# Mutating a nanobody against a bacterial OmpA family protein

Target, an OmpA family protein or one domain of it: MELGLAGAKLTSSEIYTQLKASGHVSIYGIYFDFDKADIKPESEPTLREIAKFLKENPHIKLYVVGHTDNVGKLEYNMELSRRRAEAVVRELTEKYGISKDRLRAFGVGPLAPVSSNSTEEGRAKNRRVELVEQ

Starting nanobody (VHH): QVKLEESGGGLVQAGGSLRLSCAASGRTFDILAVGWFRQTPGKERELVAAIIFEINITHYADSVKGRFTISRDNAKSTVYLQMNSLKPEDTAVYYCAAYVYDSPTFYWGPGTQVTVSS

Predicted complex (target, then binder):
């Protein structure tokens, strides 16, 4: 895995722009260890920007949607993605003070890829958390 | 428990169309998502299209995008796959699968054969 500038470019303004343009935005700066749903500390800058966006836009409600690539069992990936989305919601509500009624977690596993699962580059793009305007 | 049954498969010439139906019965209120998968002998099932009910997201595999449309009729508890501009490489057994929250498994239909002749 190539080490890069995790979460360096995602801002609350970019989240707003993409949500207004398409109703959803893919988030790549939230990190988990393999096979785990615990949020790694490197995710904090991205979580702060999401929280900032939500505070600046108090009427917006989101689905937080977990996604996987297609590696592994389908049922397992559905559950893993759900637990990861739930962890994100819990972090935003408990650490960042976002009201619980503004966020709802979903896990969709590999059912909605944004890139081909036939390459590692595509699989990496599919491993994401997505914000979807309710 | 949810039971699924596919229908609408058959033999069709290349360039033709078929509409597959996935009729759900049982505890259908708990279904969160339905996917259409296809499988040829000796290969793993591949996702063709999916619809996620609550958030109303649809997805299509690149190989079928622009040709296939997934849709839902809540009144009939049925999900459809409209397949247009069919190609011989679309020949497969097509399965629908429904994901039920809290029973974290998919319920699968028995499959329907689609054969596209050149």
């Amino acid at each position: 895995m190539e080490l890069g500038l995790a979460g360096a470019k995602l801002t609350s303004s970019e989240i707003y722009t993409q949500l207004k343009a398409s109703g959803h935005v893919s988030i790549y700066g939230i990190y988990f260890d393999f096979d785990k749903a615990d949020i790694k500390p490197e995710s904090e800058p991205t979580l702060r920007e999401i929280a900032k966006f939500l505070k600046e836009n108090p009427h917006i409600k989101l689905y937080v949607v977990g996604h996987t690539d297609n590696v592994g069992k389908l049922e397992y990936n559905m559950e893993l993605s759900r637990r990861r989305a739930e962890a994100v919601v819990r972090e935003l509500t408990e650490k960042y003070g976002i009201s619980k009624d503004r966020l709802r977690a979903f896990g969709v596993g590999p059912l909605a890829p944004v890139s081909s699962n036939s390459t590692e580059e595509g699989r990496a793009k599919n491993r994401r958390v997505e914000l979807v305007e309710q | 428990q949810v039971k699924l049954e596919e229908s609408g498969g058959g033999l069709v010439q290349a360039g033709g169309s078929l509409r597959l139906s996935c009729a759900a019965s049982g505890r259908t209120f708990d279904i969160l998502a339905v996917g259409w998968f296809r499988q040829t002998p000796g290969k793993e099932r591949e996702l063709v299209a999916a619809i996620i009910f609550e958030i109303n997201i649809t997805h299509y595999a690149d190989s079928v995008k622009g040709r296939f449309t997934i849709s839902r009729d809540n009144a009939k508890s049925t999900v459809y796959l409209q397949m247009n501009s069919l190609k011989p490489e679309d020949t497969a057994v097509y399965y629908c699968a429904a994901y039920v929250y809290d029973s974290p498994t998919f319920y699968w239909g028995p499959g329907t054969q689609v054969t596209v002749s050149s």

The site spans a target helix bearing L74, E75 and M78, strands bearing Y63, V65, R104 and F106, and a loop running from V108 to P113. The binder starts with CDR3 and framework residues F37 and W108 against the helix, and CDR2 across the strands and loop. Numbering is sequential along each chain, with no antibody scheme, and both chains have an F106.

Every structure here, and every gain, loss or tie, is a computed estimate rather than a measurement. Each trial is compared with the parent, the best design up to that point.

## The helix face and the L111 loop

Trial 1. Once A50Q+E54D+Y101H+F106Q is made, the binder is predicted to grip far more loosely than the parent. No reliable pose emerges. The parent's F106 lies against target L74, E75, M78 and L111, and its A50 touches L111. Glutamines put polar amides on this largely greasy surface, a plausible cost, though the mutations cannot be separated.

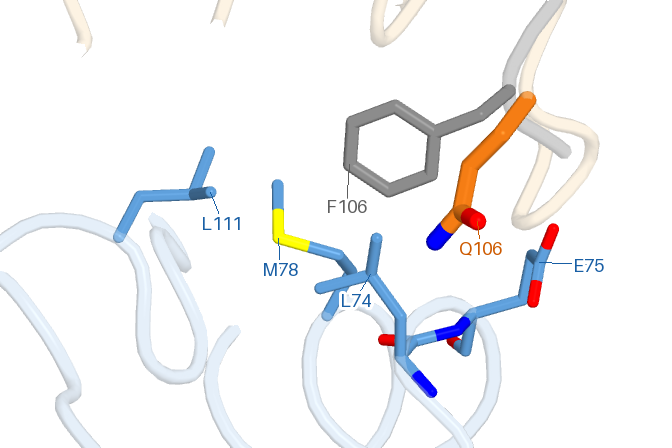
Binder F106Q, laid onto the parent's pose, near target L74, E75, M78 and L111, with the old side chain gray, the new one orange and target residues blue. Only one of the repeated predictions is pictured each time, with dashes for its possible hydrogen bonds; a bond that most other predictions lack is treated as absent in the text.

Trial 2. Next is H59Y+F106K, which sharply hurts predicted binding. The model cannot place the variant with confidence. Binder H59 normally rests on target L111, A112 and P113 and hydrogen-bonds to the P113 backbone. A longer tyrosine may miss that bond, while lysine brings charge where a ring covered hydrophobic residues.

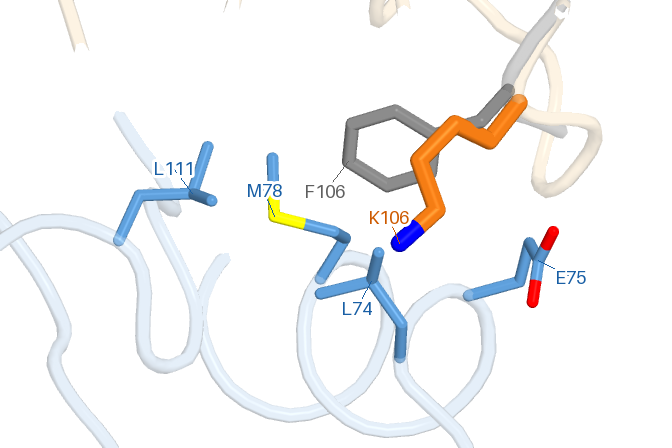
Binder F106K, laid onto the parent's pose, near target L74, E75, M78 and L111.

Trial 3. Carrying H59I+Y99M, the binder is expected to attach much less firmly. Its pose is uncertain even with binder F106 intact. Isoleucine has no side-chain group to bond with target P113, and methionine replaces the ring that leaned on target M78. Either change could be responsible.

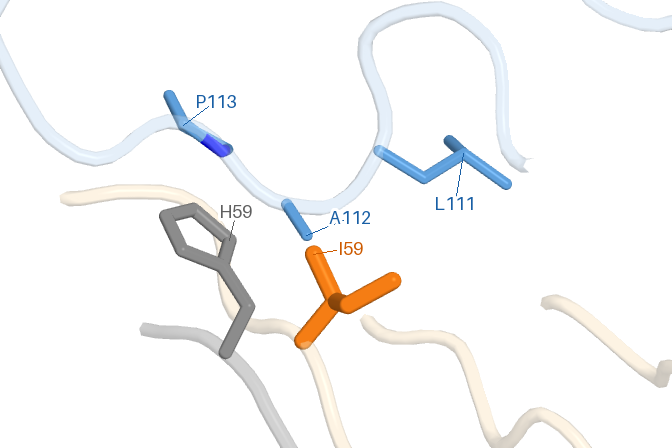
Binder H59I beside target L111, A112 and P113.

## CDR2 and the strands

Trial 4. With I55V+Y101H, the predicted grip is looser than the parent's. Binder I55 touches target Y63, V65 and F106, whereas the shorter valine no longer reaches V65. Position 101 makes no steady contact in either form, so thinner packing on the strands is the visible explanation, though not an isolated one.

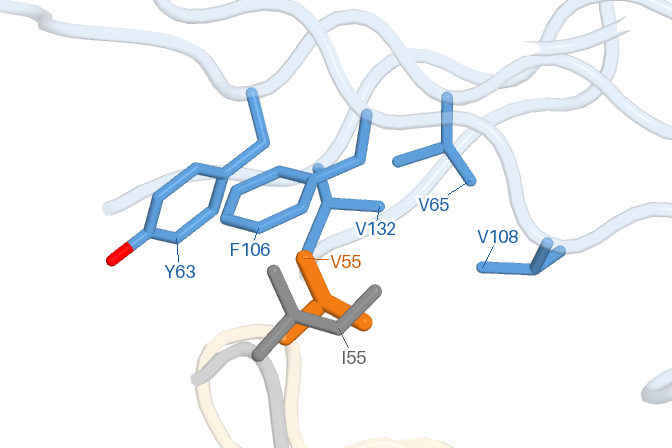
Binder I55V among target Y63, V65, F106, V108 and V132.

Trial 5. I52M+Y101E+T105V+F106R does heavy damage to predicted binding. There is no dependable pose to inspect. Arginine replaces the binder's ring on the helix, and flexible methionine replaces the branched I52 that sat on target V108. These seem likelier causes than positions 101 and 105, which had little or no contact.

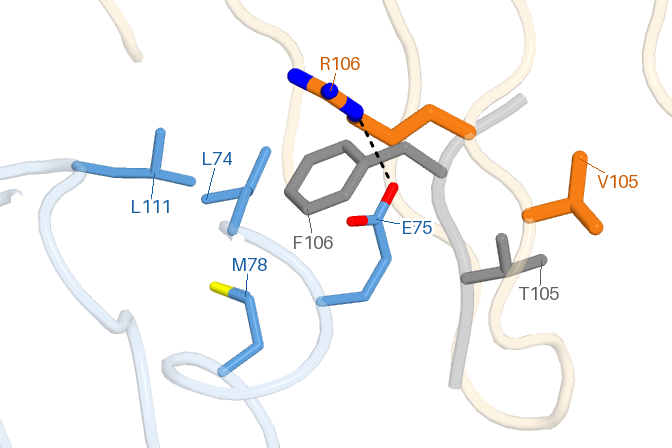
Binder F106R and T105V near target L74, E75, M78 and L111.

Trial 6. The binder carrying A33I+I57T+Y99R+F106M is modelled as attaching far less firmly. It finds no convincing pose. Binder A33 and I57 only grazed the target, but Y99 and F106 both covered target M78. Methionine keeps the hydrophobic character without the flat shape, and arginine adds charge, so losing both rings may be what matters.

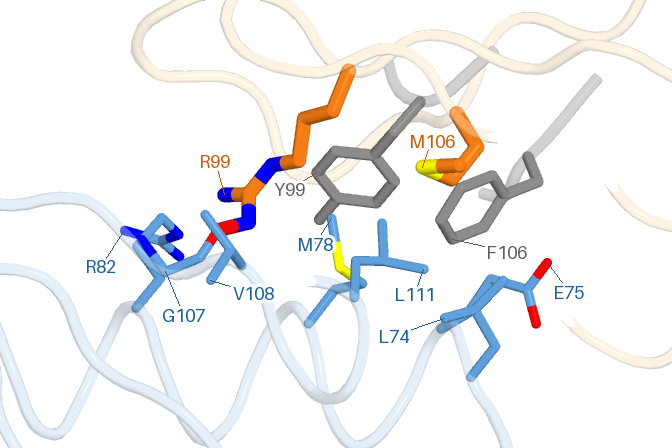
Binder F106M and Y99R near target L74, E75, M78, R82 and L111.

Trial 7. Once A50K+E54R is made, the expected grip is much weaker. The pose is unresolved. In the parent, binder E54 forms a salt bridge with target R104 and lies against target Y63 and F106. Arginine would set like charges together, and lysine at 50 would crowd target L111 with a long, charged chain.

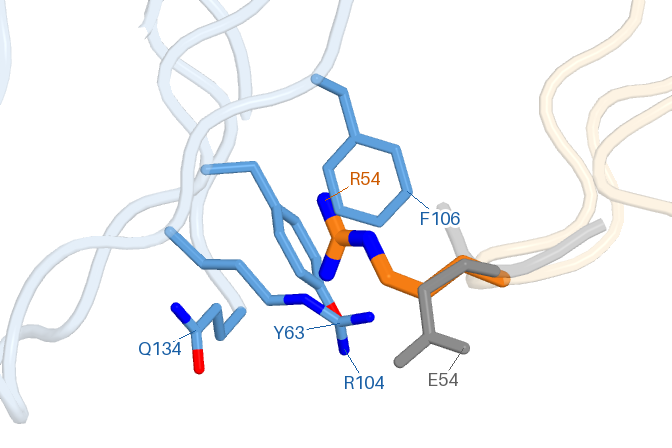
Binder E54R, laid onto the parent's pose, near target Y63, R104 and F106.

Trial 8. E54F+I55Y+H59W+F106R hurts predicted binding. The binder settles in a shifted pose. Its F54 lies on target V65, F106 and V132, while Y55 hydrogen-bonds to target H67 and E130. Binder R106 pairs with target E75, and binder L32, L47 and Y101 pick up contacts.

These additions apparently fail to repay the losses. The salt bridge to target R104 is gone, as is the ring packing at binder 106, and W59 keeps only target L111, without the bond to P113.

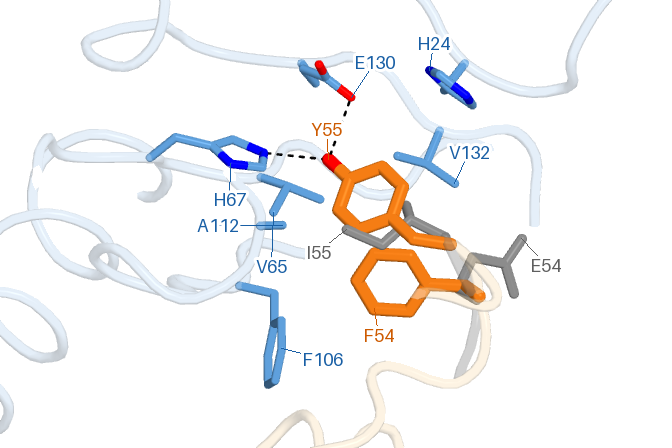
Binder I55Y and E54F, with the parent laid onto the new pose, near target V65, H67, F106, E130 and V132.

## CDR3, the helix and the loop beside it

Trial 9. Carrying Y99W+Y101N+P104R+F106R, the binder is predicted to hold on much less firmly. No trustworthy pose results. Tryptophan adds bulk at target M78, and arginine again displaces the binder's F106 ring. Although target E75 and E79 are nearby, the added positive charge does not rescue this combination.

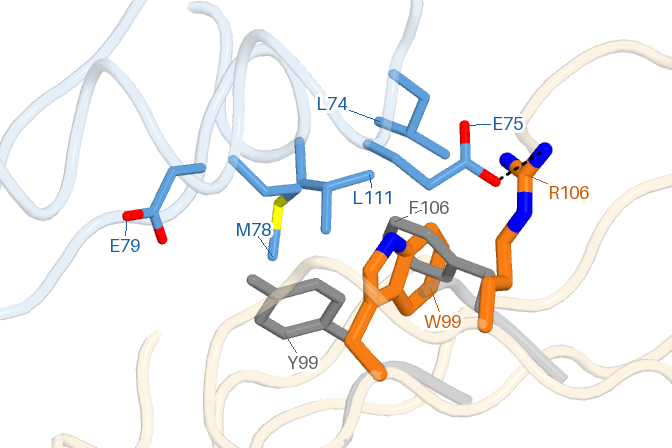
Binder F106R and Y99W near target L74, E75, M78, E79 and L111.

Trial 10. With I52V+E54I+H59L+T105N, the computed grip falls far below the parent's. The model settles on no clear placement. Valine shortens the side chain facing target V108, and the aliphatic residues at 54 and 59 cannot bond to target R104 or P113. This suggests CDR2 needs its polar links as well as hydrophobic packing.

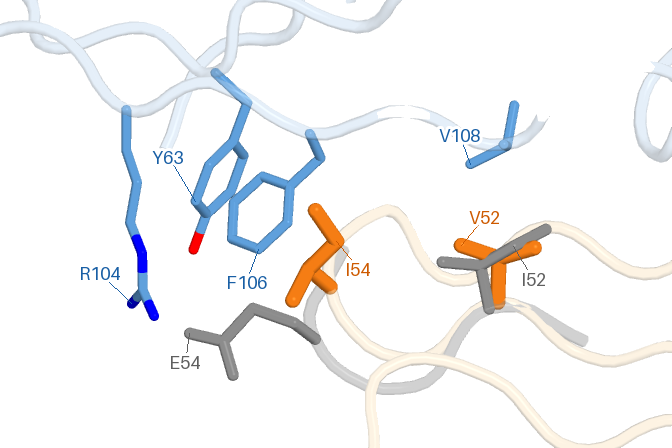
Binder E54I and I52V near target Y63, R104, F106 and V108.

Trial 11. Y101Q+S103E helps predicted binding, and the variant becomes the parent. Binder Y101 had no steady partner, but Q101 lies against target R82, a polar neighbor suited to its amide. Binder Y99 gains a hydrogen bond to target E79, and P104 now rests on E79 too. E103, like the serine before it, makes no lasting contact. CDR3 appears to sit more closely along the helix, though neither mutation is tested alone.

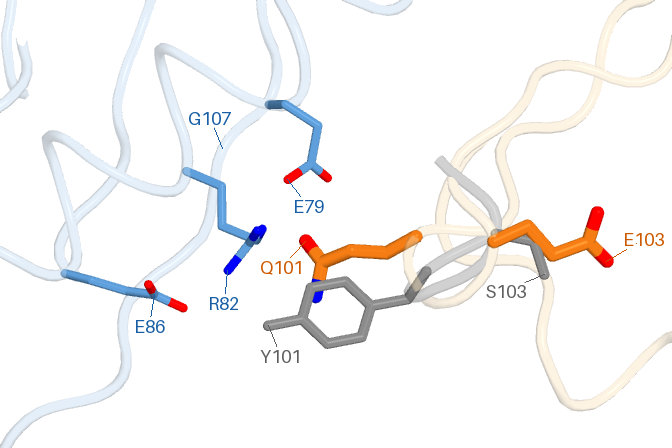
Binder Y101Q and S103E near target E79, R82, E86 and G107.

Trial 12. Carrying I57M+P104A, the binder is expected to attach more firmly, so both mutations are kept. Binder I57 only brushed target A112, E130 and V132, whereas the longer, unbranched methionine settles against H67 and A112. Alanine at 104 preserves the contact with target E79. The extra reach at 57 may explain the gain, but removing proline could also relax CDR3.

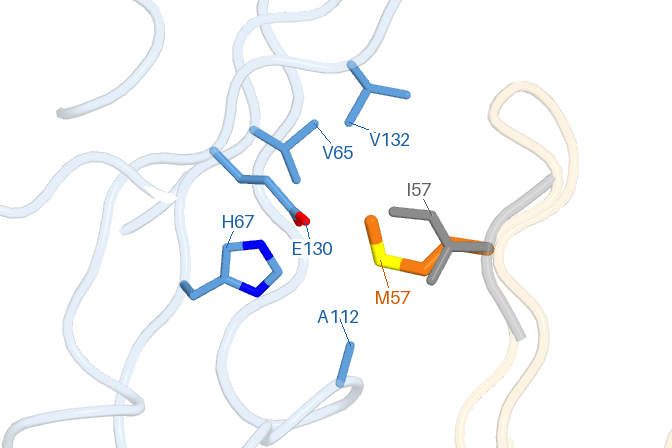
Binder I57M near target V65, H67, A112, E130 and V132.

Trial 13. Once Y99H+F106A is made, the predicted grip is far looser. The pose loses its definition. The parent's Y99 covers target M78 and bonds to E79, which a shorter histidine may not reach. Alanine strips away the ring at binder 106, whose backbone also hydrogen-bonds to target E75 in this parent.

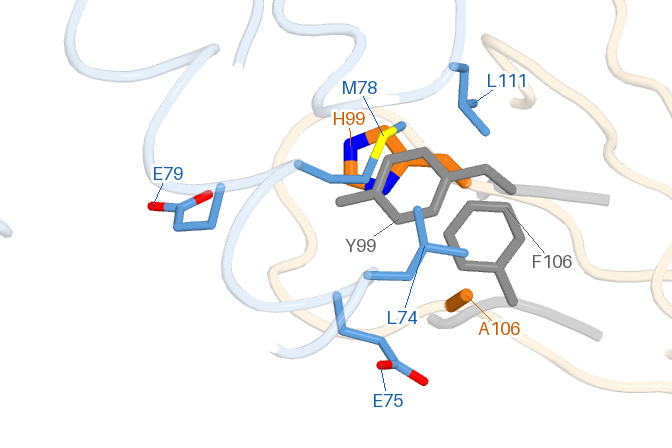
Binder F106A and Y99H near target L74, E75, M78, E79 and L111.

## CDR1 and the rest of the footprint

Trial 14. L32F+E54I+M57Y+H59L greatly hurts predicted binding. A pose survives, showing what is lost. Binder I54 touches target Y63 and F106 but cannot pair with R104. L59 lets go of target P113, and Y57 of target H67. Binder A50 leaves target L111, and I55 leaves target V65 and F106. New contacts from binder F32 to target V108, and from Q101 to the target G107 backbone, seem too little to offset a loosened CDR2.

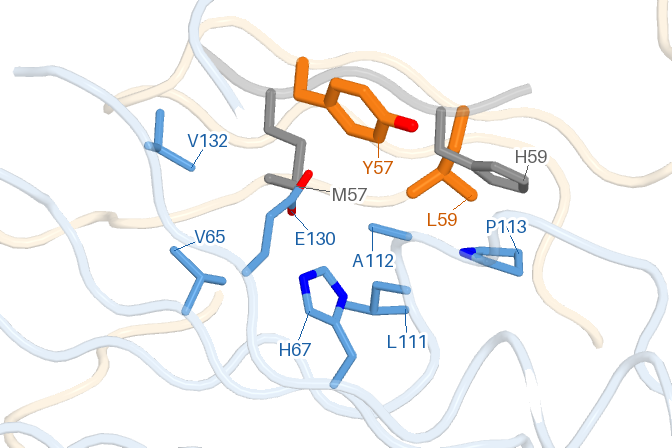
Binder H59L and M57Y near target H67, L111, A112 and P113.

Trial 15. The binder carrying F29S+L32Y+T58I+T105K is predicted to attach more firmly and takes over as parent. Binder L32 touched only target F106. Tyrosine keeps that contact, extends to M78 and hydrogen-bonds to the G107 backbone, bridging strand and helix. Positions 29 and 58 make no steady contact, and 105 still just skims target E75, so Y32 is the likeliest contributor, though it is not isolated.

Elsewhere, binder L47 gains target P113, while M57 slips off target H67 and binder F106 off target L111.

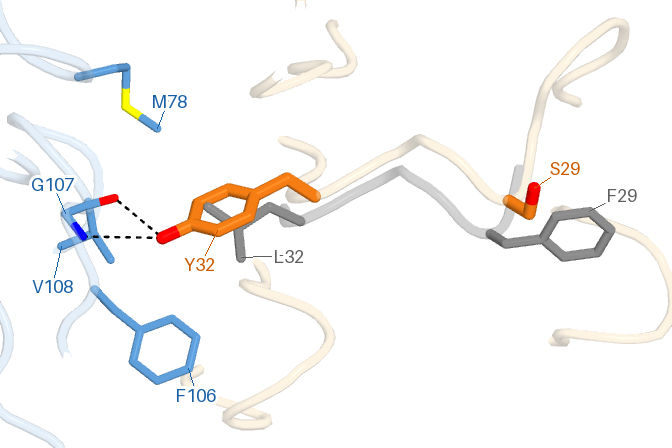
Binder L32Y and F29S, with target M78, F106, G107 and V108.

Trial 16. With D30E+K105R, the modelled grip is about the same, and the parent stays. Both mutations conserve charge at the margin of the site. Binder position 30 has no steady contact before or after, and arginine at 105 grazes target E75 as lysine did.

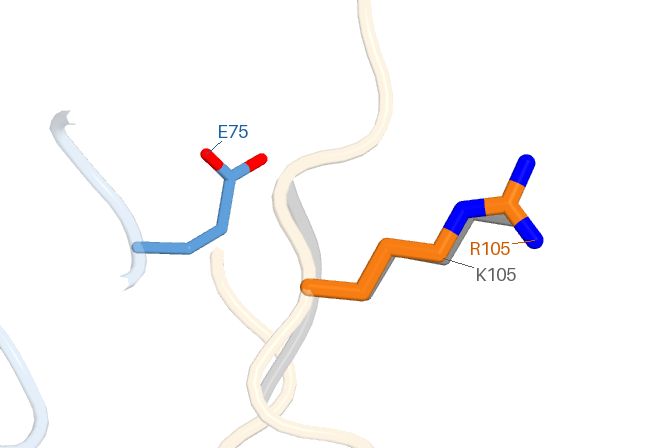
Binder K105R beside target E75.

Trial 17. A50E+F106L severely hurts predicted binding. The variant cannot be placed reliably. Glutamate puts a charge where the binder's small A50 met target L111. Leucine is hydrophobic but may cover target L74, E75 and M78 less fully than phenylalanine. The pairing leaves open whether leucine alone would be tolerated.

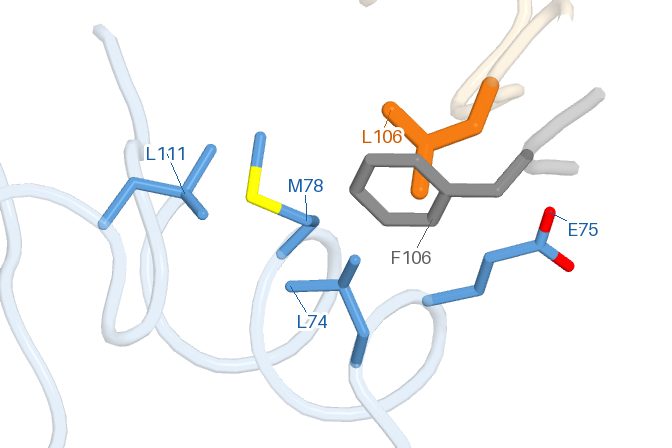
Binder F106L near target L74, E75, M78 and L111.

Trial 18. Carrying I52R+Y99M, the binder is expected to attach far less firmly. No credible pose remains. Arginine brings length and charge to the nonpolar contact with target V108, while methionine gives up both the ring on target M78 and the hydroxyl available to E79.

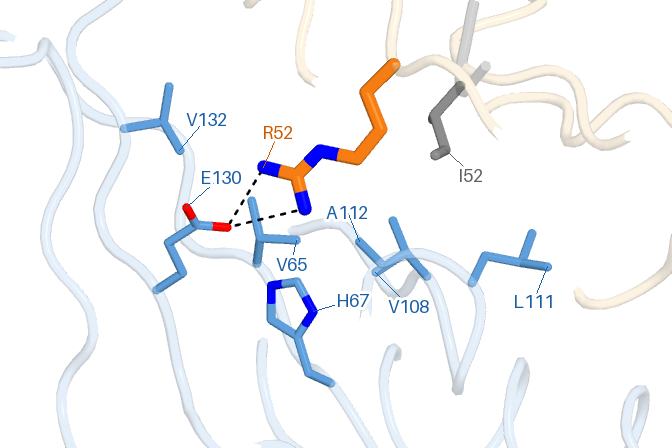
Binder I52R near target V65, H67, V108, L111 and A112.

## The whole interface

The best design comes from trial 15 and carries F29S+L32Y+I57M+T58I+Y101Q+S103E+P104A+T105K. Its interface is modelled with confidence, and its predicted binding is far better than that of the starting nanobody.

Final sequence: QVKLEESGGGLVQAGGSLRLSCAASGRTSDIYAVGWFRQTPGKERELVAAIIFEINMIHYADSVKGRFTISRDNAKSTVYLQMNSLKPEDTAVYYCAAYVQDEAKFYWGPGTQVTVSS

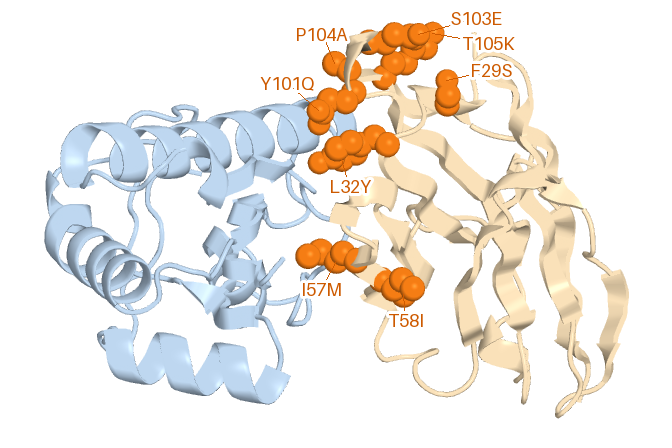
The final complex, with the target pale blue, the binder pale orange and side chains that differ from the start as orange spheres.

On the target helix, the predictions favor aromatic cover: binder F37, F106 and W108 on L74, and Y32, Y99 and F106 on M78. The tyrosines also hydrogen-bond, Y32 to the target G107 backbone and Y99 to target E79. Binder Q101 against target R82 and a small A104 against E79 extend this edge.

On the loop and strands, they favor fitted hydrophobic side chains: binder L47 and A50 on target L111, I52 on V108, I55 on Y63 and F106, and M57, which in the final model rests on V65. Two polar links accompany these, an acid at binder 54 for target R104 and histidine at 59 for the target P113 backbone.

Every variant altering binder 50, 52, 54, 59, 99 or 106 is predicted to bind worse, although always with other mutations present. The predictions therefore favor keeping those residues and building on lightly engaged positions around them, while avoiding charge on the hydrophobic patches, loss of the rings over the helix, and purely greasy replacements for the polar links.